Biochemist: The target is an acylphosphatase from a Chloroflexota bacterium: MANAAGVAGPVSAERLTVRVAGRVQGVGFRWWVRRQADRLGVVGWVMNADDERSIEVVAEGSATALTELEQLLHAGPPGAMVESVEAHRGPPSGEFDRFGIMRP

The starting binder is this antibody Fv: VH: EVQLVQSGAEVKKPGSSVKVSCKASGYTFTSVEMHWVRQAPGQGLEWIGEILPSSGTPNYNQKFKDRATLTVDKSTSTAYMELSSLRSEDTAVYYCARVNEKSYDPGVFGIWGQGTLVTVSS VL: DIQMTQSPSSVSASVGDRVTITCKASQGILDWLAWYQQKPGKSPKLLIYATGKLASGVPSRFSDSGSGTDFTLTISSLQPEDFATYFCQQSDDISLTFGGGTKVEIK

Structure prediction before any mutation:
Amino acid sequence: MANAAGVAGPVSAERLTVRVAGRVQGVGFRWWVRRQADRLGVVGWVMNADDERSIEVVAEGSATALTELEQLLHAGPPGAMVESVEAHRGPPSGEFDRFGIMRP
Amino acid sequence: EVQLVQSGAEVKKPGSSVKVSCKASGYTFTSVEMHWVRQAPGQGLEWIGEILPSSGTPNYNQKFKDRATLTVDKSTSTAYMELSSLRSEDTAVYYCARVNEKSYDPGVFGIWGQGTLVTVSS
Amino acid sequence: DIQMTQSPSSVSASVGDRVTITCKASQGILDWLAWYQQKPGKSPKLLIYATGKLASGVPSRFSDSGSGTDFTLTISSLQPEDFATYFCQQSDDISLTFGGGTKVEIK
Repeated sequence: MANAAGVAGPVSAERLTVRVAGRVQGVGFRWWVRRQADRLGVVGWVMNADDERSIEVVAEGSATALTELEQLLHAGPPGAMVESVEAHRGPPSGEFDRFGIMRP
Repeated sequence: EVQLVQSGAEVKKPGSSVKVSCKASGYTFTSVEMHWVRQAPGQGLEWIGEILPSSGTPNYNQKFKDRATLTVDKSTSTAYMELSSLRSEDTAVYYCARVNEKSYDPGVFGIWGQGTLVTVSS
Repeated sequence: DIQMTQSPSSVSASVGDRVTITCKASQGILDWLAWYQQKPGKSPKLLIYATGKLASGVPSRFSDSGSGTDFTLTISSLQPEDFATYFCQQSDDISLTFGGGTKVEIK
């Protein structure tokens, strides 16, 4: 899965790109996203955006897993206040072997 | 070359506060979190907290939440850790640390300051 | 918080010996586990992260294994420069925690 050195198979794999805005930095959001991605078998990354109020997520996995991840991002972890979620789907790159927390 | 250079050793009385500095160089200070970790003599390591310099937003170990204050000065690329209401069990070497360059895990430290000994004695 | 229990607290070994150190997490942490080496008077040095990823410049005699709660650091052939204290650290949760350390002494 996320830590098994691979992405989901090509037949079901998609790419999800998300920007989550609100009170989402400094509240453990990136660590929470990594935990959700690991549970869902999704690979990619999350990072704080330079605007001090957003996080960015790039995720690859099955359409079902990505849909669940997107739904989780709308809610966020306790202590977060999600104001908006801007999401885009596309073809996977296949470049990831785990879900990491990136630096800008 | 990435470097973290900390302020010198301090001797403090119980009930007082200490403020340790950590000056960063060789990288973009605002791009990575700065972490603080302490080690009591002969003991293991204990995470105090982290701060994201771009936002100034800290996250604390719950144990230190009421006594620790993490701040940054972006203009001097310096992070600070202040610990108040000091007790003898706060005697430790205090380290600043940051992620190694190629980790997908910002909680894993490849670069450390030299350490600052804080001794709390009556 | 996730408790990290390290064993043994110390080990004496000879140059060339295989040394193993264990680390146990109080709950599952997948493979978000790192190992550090620390020599007296020095800052910790990262050896391995995310289970299986050697930090830059770390000799291949260092390896680790594990998943979930049980992890092992192995030094396949102990060298004189390897006497030090070793710590594990979990990074599954932002409340980072470390093991209590294992002192490796060269006979």

Where do they meet?

Structural biologist: At a largely basic site: a target helix carrying Arg30, Trp31, Arg34, Arg35 and Asp38, flanked by Gln25 to Gly28, Asn48, Asp50, Glu52 and the loop from Arg98 to Arg103. Binder residues take H: or L: for the heavy or light chain, numbered sequentially along each, and target residues have no prefix. Nothing here is measured; structures and outcomes alike are computed predictions.

Biochemist: Summarise what H:Tyr104→Gln means for binding.

Structural biologist: Enhanced binding is predicted, making this mutant the current lead. Glutamine keeps the backbone hydrogen bond to Ile101 and the contact with Met102, but gives up Gly100. Nearby, H:Glu101 gains a salt bridge to Arg103, so the benefit may be indirect.

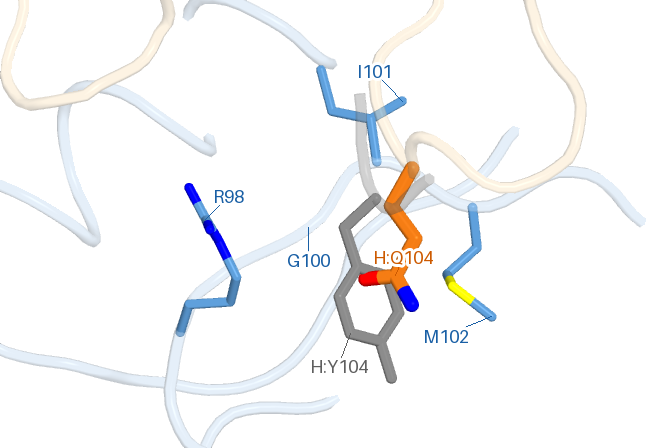
H:Tyr104→Gln beside target Arg98, Gly100, Ile101 and Met102, with the old side chain gray, the new one orange and target residues blue. These views use one predicted model apiece and draw its polar contacts as dashes; a bond that most other predictions lack is treated as absent in the text.

Biochemist: How would H:Glu101→Lys change the interaction?

Structural biologist: It would be expected to weaken it. Glutamate rests against Arg103 and pairs with its charge, whereas lysine only grazes Arg103 and Pro104. H:Glu33 picks up a salt bridge to Arg103, apparently without making up for the charge reversal.

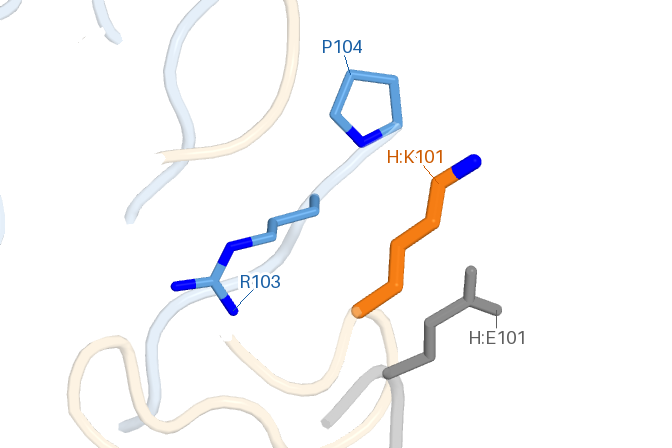
H:Glu101→Lys with target Arg103 and Pro104.

Biochemist: Frankly, is H:Glu50→Tyr with H:Ser54→Arg good or bad news?

Structural biologist: Very good: predicted binding rises sharply, and both swaps enter the current lead. Tyrosine lies against Trp31, which glutamate hardly reaches, and an aromatic ring plausibly suits that indole better. Arginine contacts Glu52, as serine does. H:Ser55 also meets Glu52 now, while H:Thr57 leaves Gly26. This mutant alone cannot divide the credit.

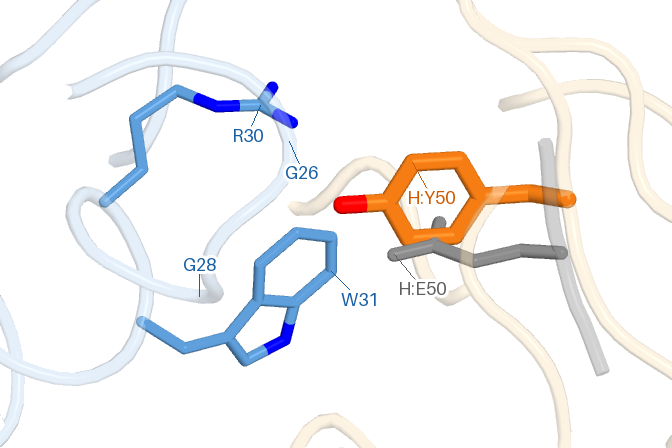
H:Glu50→Tyr with target Gly26, Gly28, Arg30 and Trp31.

Biochemist: Sum up the effect of L:Leu30→Lys.

Structural biologist: Stronger predicted binding, so the lysine is carried forward. Both side chains touch Asp38, but lysine adds a salt bridge to it. A purely hydrocarbon side chain may be the poorer neighbour for that acid, even though lysine brings its charge close to Arg98.

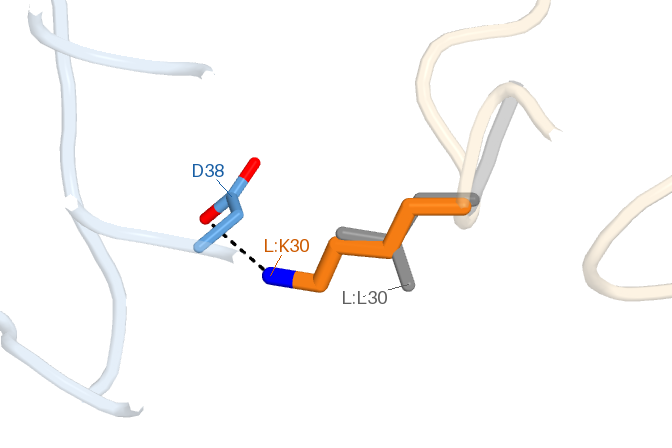
L:Leu30→Lys with target Asp38.

Biochemist: What would L:Asp93→Ser do to the interaction?

Structural biologist: Probably little, by the prediction, and the current lead stays. Aspartate forms a salt bridge with Arg35; serine loses it and merely brushes Trp31, while H:Val99 gains contact with Arg103. That bridge seems dispensable.

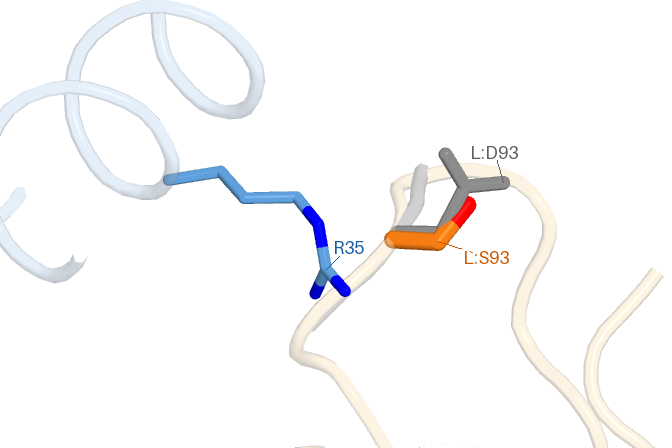
L:Asp93→Ser with target Arg35.

Biochemist: Is L:Lys30→Trp good or bad news for binding?

Structural biologist: Neutral news: modelled binding is about the same, so lysine stays. Tryptophan gives up the salt bridge but lies against Asp38 and Arg39, and puts no positive charge near Arg98. Broader contact and less repulsion may substitute for charge pairing here.

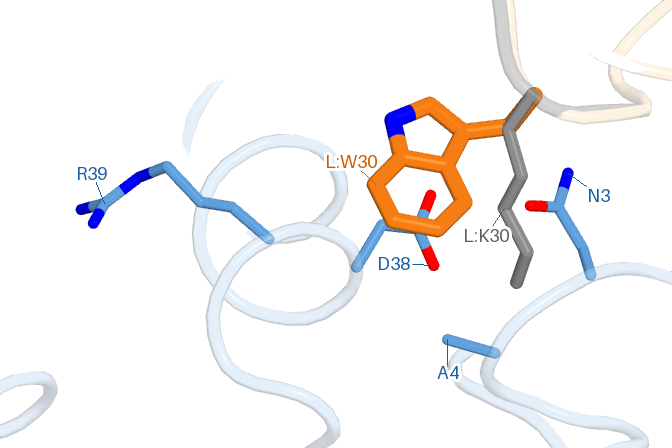
L:Lys30→Trp with target Asn3, Ala4, Asp38 and Arg39.

Biochemist: Summarise the consequence of H:Glu33→Tyr with H:Ser55→Asp.

Structural biologist: Greatly reduced binding is predicted. Tyrosine trades the salt bridge with Arg30 for a hydrogen bond and touches Pro104. Aspartate loses serine's contact with Glu52, perhaps because the acids repel. H:Tyr50, H:Leu52 and H:Arg54 also come away from their partners, despite new contacts elsewhere with Pro104 and Trp31. Either swap could be responsible.

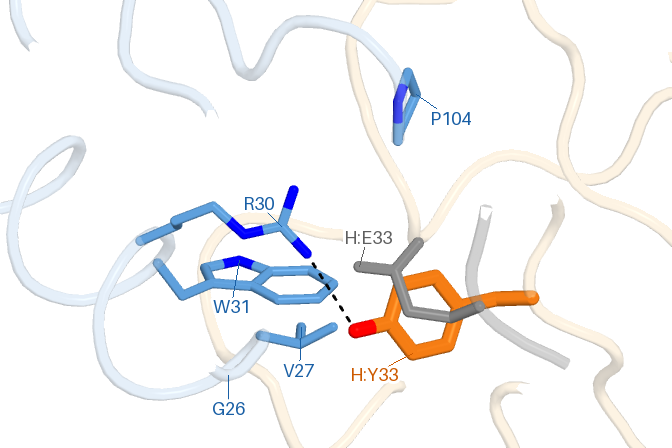
H:Glu33→Tyr with target Gly26, Val27, Arg30, Trp31 and Pro104.

Biochemist: How would L:Asp31→Ala with L:Asp92→Gln change the interaction?

Structural biologist: The prediction is that they would weaken it. Glutamine removes a negative charge near Asp38 and rests on Arg35, but alanine forfeits a salt bridge to Arg98. L:Trp32 also loses Arg98, and L:Lys30 its bridge to Asp38. The losses seem to outweigh the relief, though the swaps aren't separated.

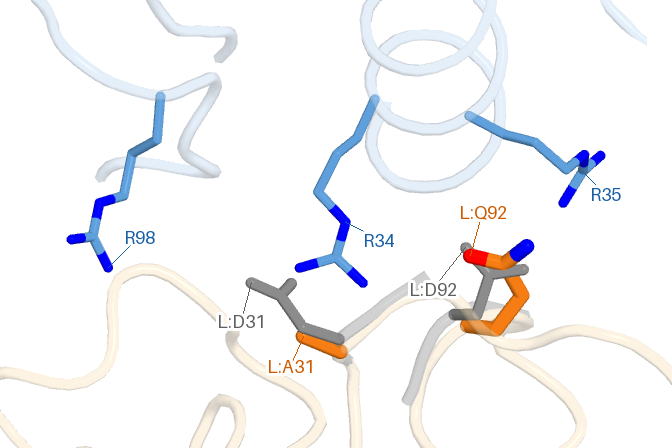
L:Asp92→Gln and L:Asp31→Ala with target Arg34, Arg35 and Arg98.

Biochemist: Frankly, what's the news on H:Leu52→Asp with H:Pro106→Asp?

Structural biologist: Bad: computed binding suffers heavily. Leucine's contact with Gln25 gives way to a glancing touch on Asn48. Proline nestles against Trp31 and Ile101, whereas its replacement finds no lasting partner. H:Asn59 also loses its hydrogen bond to the Gly26 backbone. Carboxylates probably cannot replace that nonpolar packing, but I can't apportion the blame.

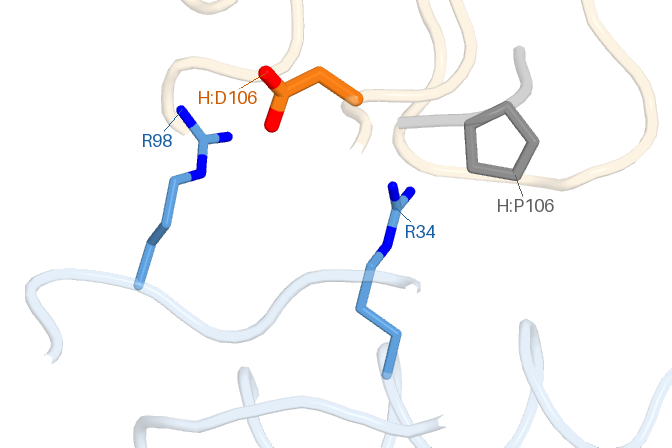
H:Pro106→Asp with target Arg34 and Arg98, the old binder laid onto the new pose.

Biochemist: Give me the binding consequence of L:Ile94→Met.

Structural biologist: Essentially unaltered in the prediction, so isoleucine stays. Both hydrophobic side chains sit against Trp31, and methionine's extra reach to Gly28 brings no evident benefit.

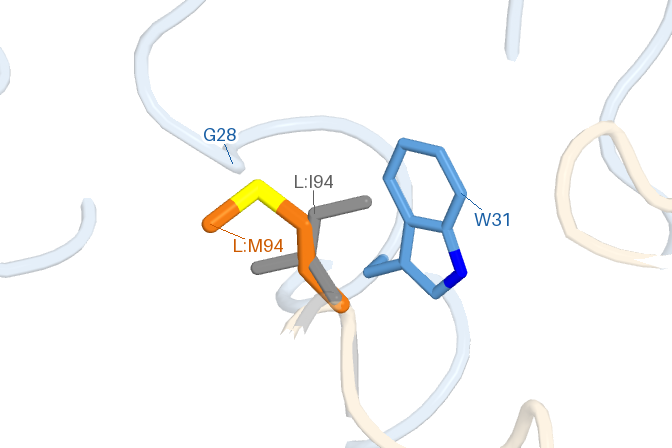
L:Ile94→Met with target Gly28 and Trp31.

Biochemist: How would H:Tyr50→Glu with H:Arg54→Ser affect the interaction?

Structural biologist: They would be expected to weaken it greatly. With these starting residues restored, position 50 loses Trp31 and position 54 scarcely reaches Glu52. H:Ser55 leaves Glu52 too, and the backbone hydrogen bond between L:Ser91 and Trp31 goes. The pair appears to support contacts in both chains.

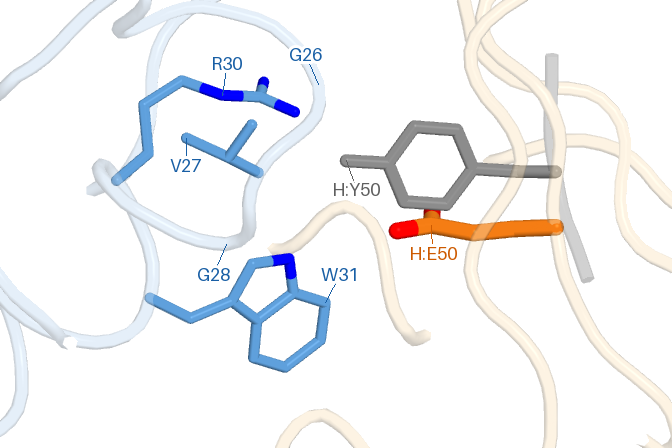
H:Tyr50→Glu with target Gly26, Val27, Gly28, Arg30 and Trp31.

Biochemist: Is H:Arg54→Ile good or bad news?

Structural biologist: Bad: predicted binding falls steeply. Isoleucine still touches Glu52, but H:Ser55 no longer does, and H:Asn59 loses its bond to Gly26. With Asp50 and Glu52 nearby, I infer that this acidic corner suits a long, positive side chain, and that contact alone is insufficient.

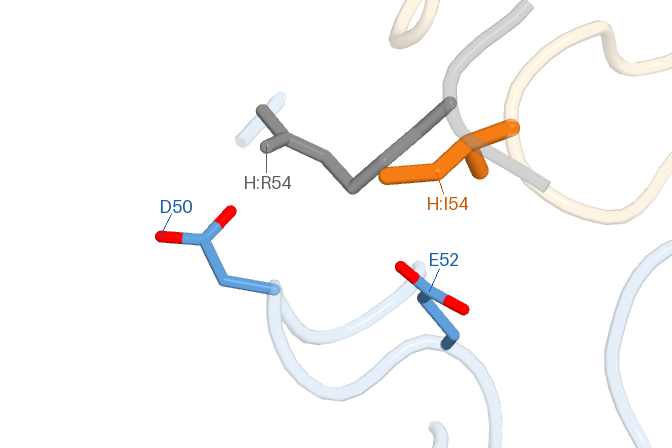
H:Arg54→Ile with target Asp50 and Glu52.

Biochemist: Summarise the effect of H:Asp105→Tyr with L:Asp93→Phe.

Structural biologist: Much weaker predicted binding. The swaps remove the acids that pair with Arg34 and Arg35, respectively, and the mutant cannot be placed reliably enough to describe new contacts. Serine's tolerance at L:93 casts suspicion on H:105, but a bulky phenylalanine could do its own damage.

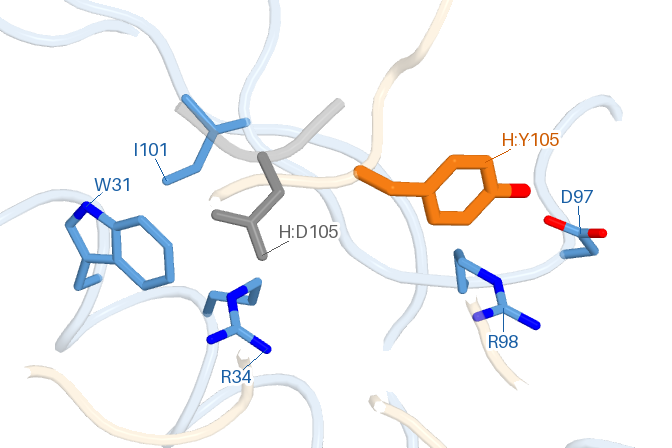
H:Asp105→Tyr with target Trp31, Arg34, Asp97, Arg98 and Ile101.

Biochemist: How would H:Tyr50→Glu alone change the interaction?

Structural biologist: As modelled, it would weaken it severely, even with H:Arg54 present. Tyrosine's contact with Trp31 disappears, and glutamate holds nothing consistently. The links from L:Ser91 to Trp31 and H:Ser55 to Glu52 go again. So the tyrosine matters in its own right, probably by covering the indole.

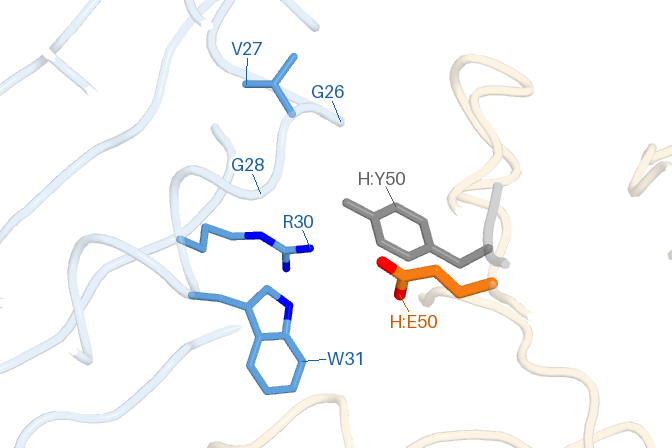
H:Tyr50→Glu with target Gly26 to Gly28, Arg30 and Trp31.

Biochemist: Frankly, is H:Val99→Pro with L:Ser95→Pro good or bad news?

Structural biologist: Good: predicted binding rises, and both prolines join the current lead. Valine only skims Arg103, and neither the serine nor either proline keeps hold of the target. L:Asp92 gains contact with Arg35, but the contacts hardly explain the result. One or both prolines might stiffen their loops in a useful shape.

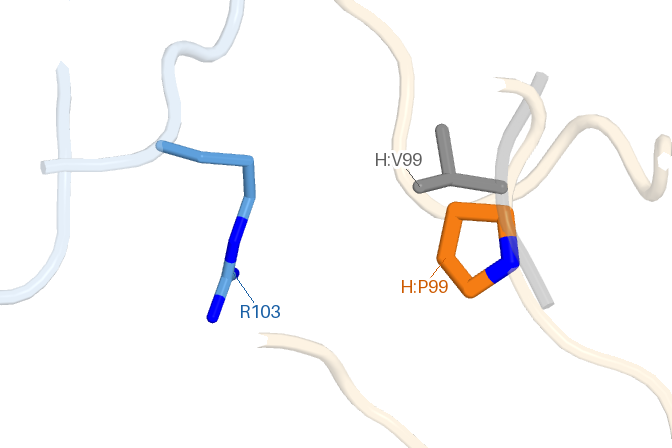
H:Val99→Pro with target Arg103.

Biochemist: Sum up what H:Asp105→Val does to binding.

Structural biologist: A large predicted reduction. The salt bridge to Arg34 is gone, and valine makes only faint contact with Arg98. L:Lys30 no longer rests against Asp38, and L:Ser91 loses its bond to Trp31. New contacts elsewhere with Gly26, Arg34 and Phe99 don't compensate, suggesting that the aspartate anchors this loop to the helix.

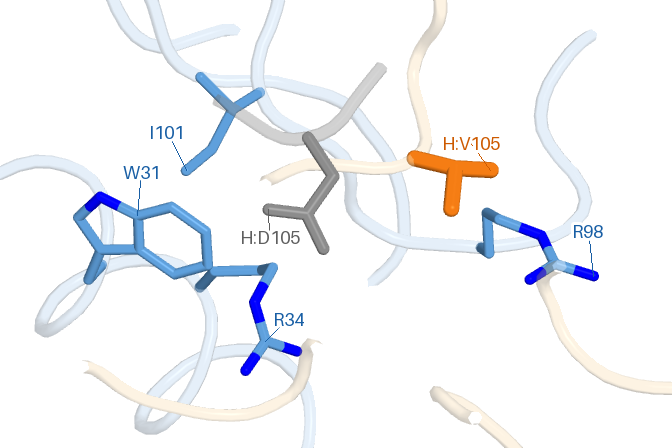
H:Asp105→Val with target Trp31, Arg34, Arg98 and Ile101.

Biochemist: Which design ranks highest overall?

Structural biologist: The one combining H:Glu50→Tyr, H:Ser54→Arg, H:Val99→Pro, H:Tyr104→Gln, L:Leu30→Lys and L:Ser95→Pro. It is predicted to bind far better than the start, with a confidently modelled interface in which H:Arg54 also forms a salt bridge to Asp50.

Its sequence is: VH: EVQLVQSGAEVKKPGSSVKVSCKASGYTFTSVEMHWVRQAPGQGLEWIGYILPRSGTPNYNQKFKDRATLTVDKSTSTAYMELSSLRSEDTAVYYCARPNEKSQDPGVFGIWGQGTLVTVSS VL: DIQMTQSPSSVSASVGDRVTITCKASQGIKDWLAWYQQKPGKSPKLLIYATGKLASGVPSRFSDSGSGTDFTLTISSLQPEDFATYFCQQSDDIPLTFGGGTKVEIK

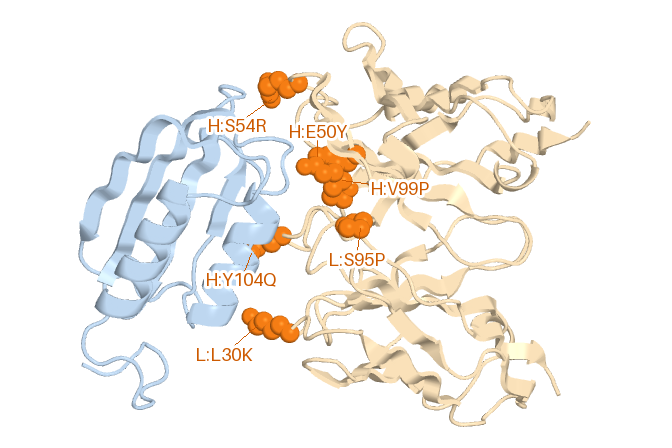
The whole final complex, with the target pale blue, the binder pale orange and side chains that differ from the start as orange spheres.

Biochemist: So what does this target want from a binder?

Structural biologist: The predictions most clearly favor an aromatic ring at H:50 against Trp31, arginine at H:54 beside Asp50 and Glu52, and aspartate at H:105 facing Arg34. They also prefer glutamine to tyrosine at H:104, and glutamate to lysine at H:101. Paired swaps give less direct support to acids at H:33 and L:31 for Arg30 and Arg98, nonpolar packing at H:52 and H:106, and prolines at H:99 and L:95.

There is latitude in the light chain: lysine or tryptophan at L:30, aspartate or serine at L:93, and isoleucine or methionine at L:94. Avoid putting acids where the binder covers Trp31, or hydrophobic residues in place of the charges at H:54 and H:105. And judge each salt bridge separately: in these predictions, giving up the one to Arg35 can cost almost nothing, while losing the one to Arg34 comes with a steep fall.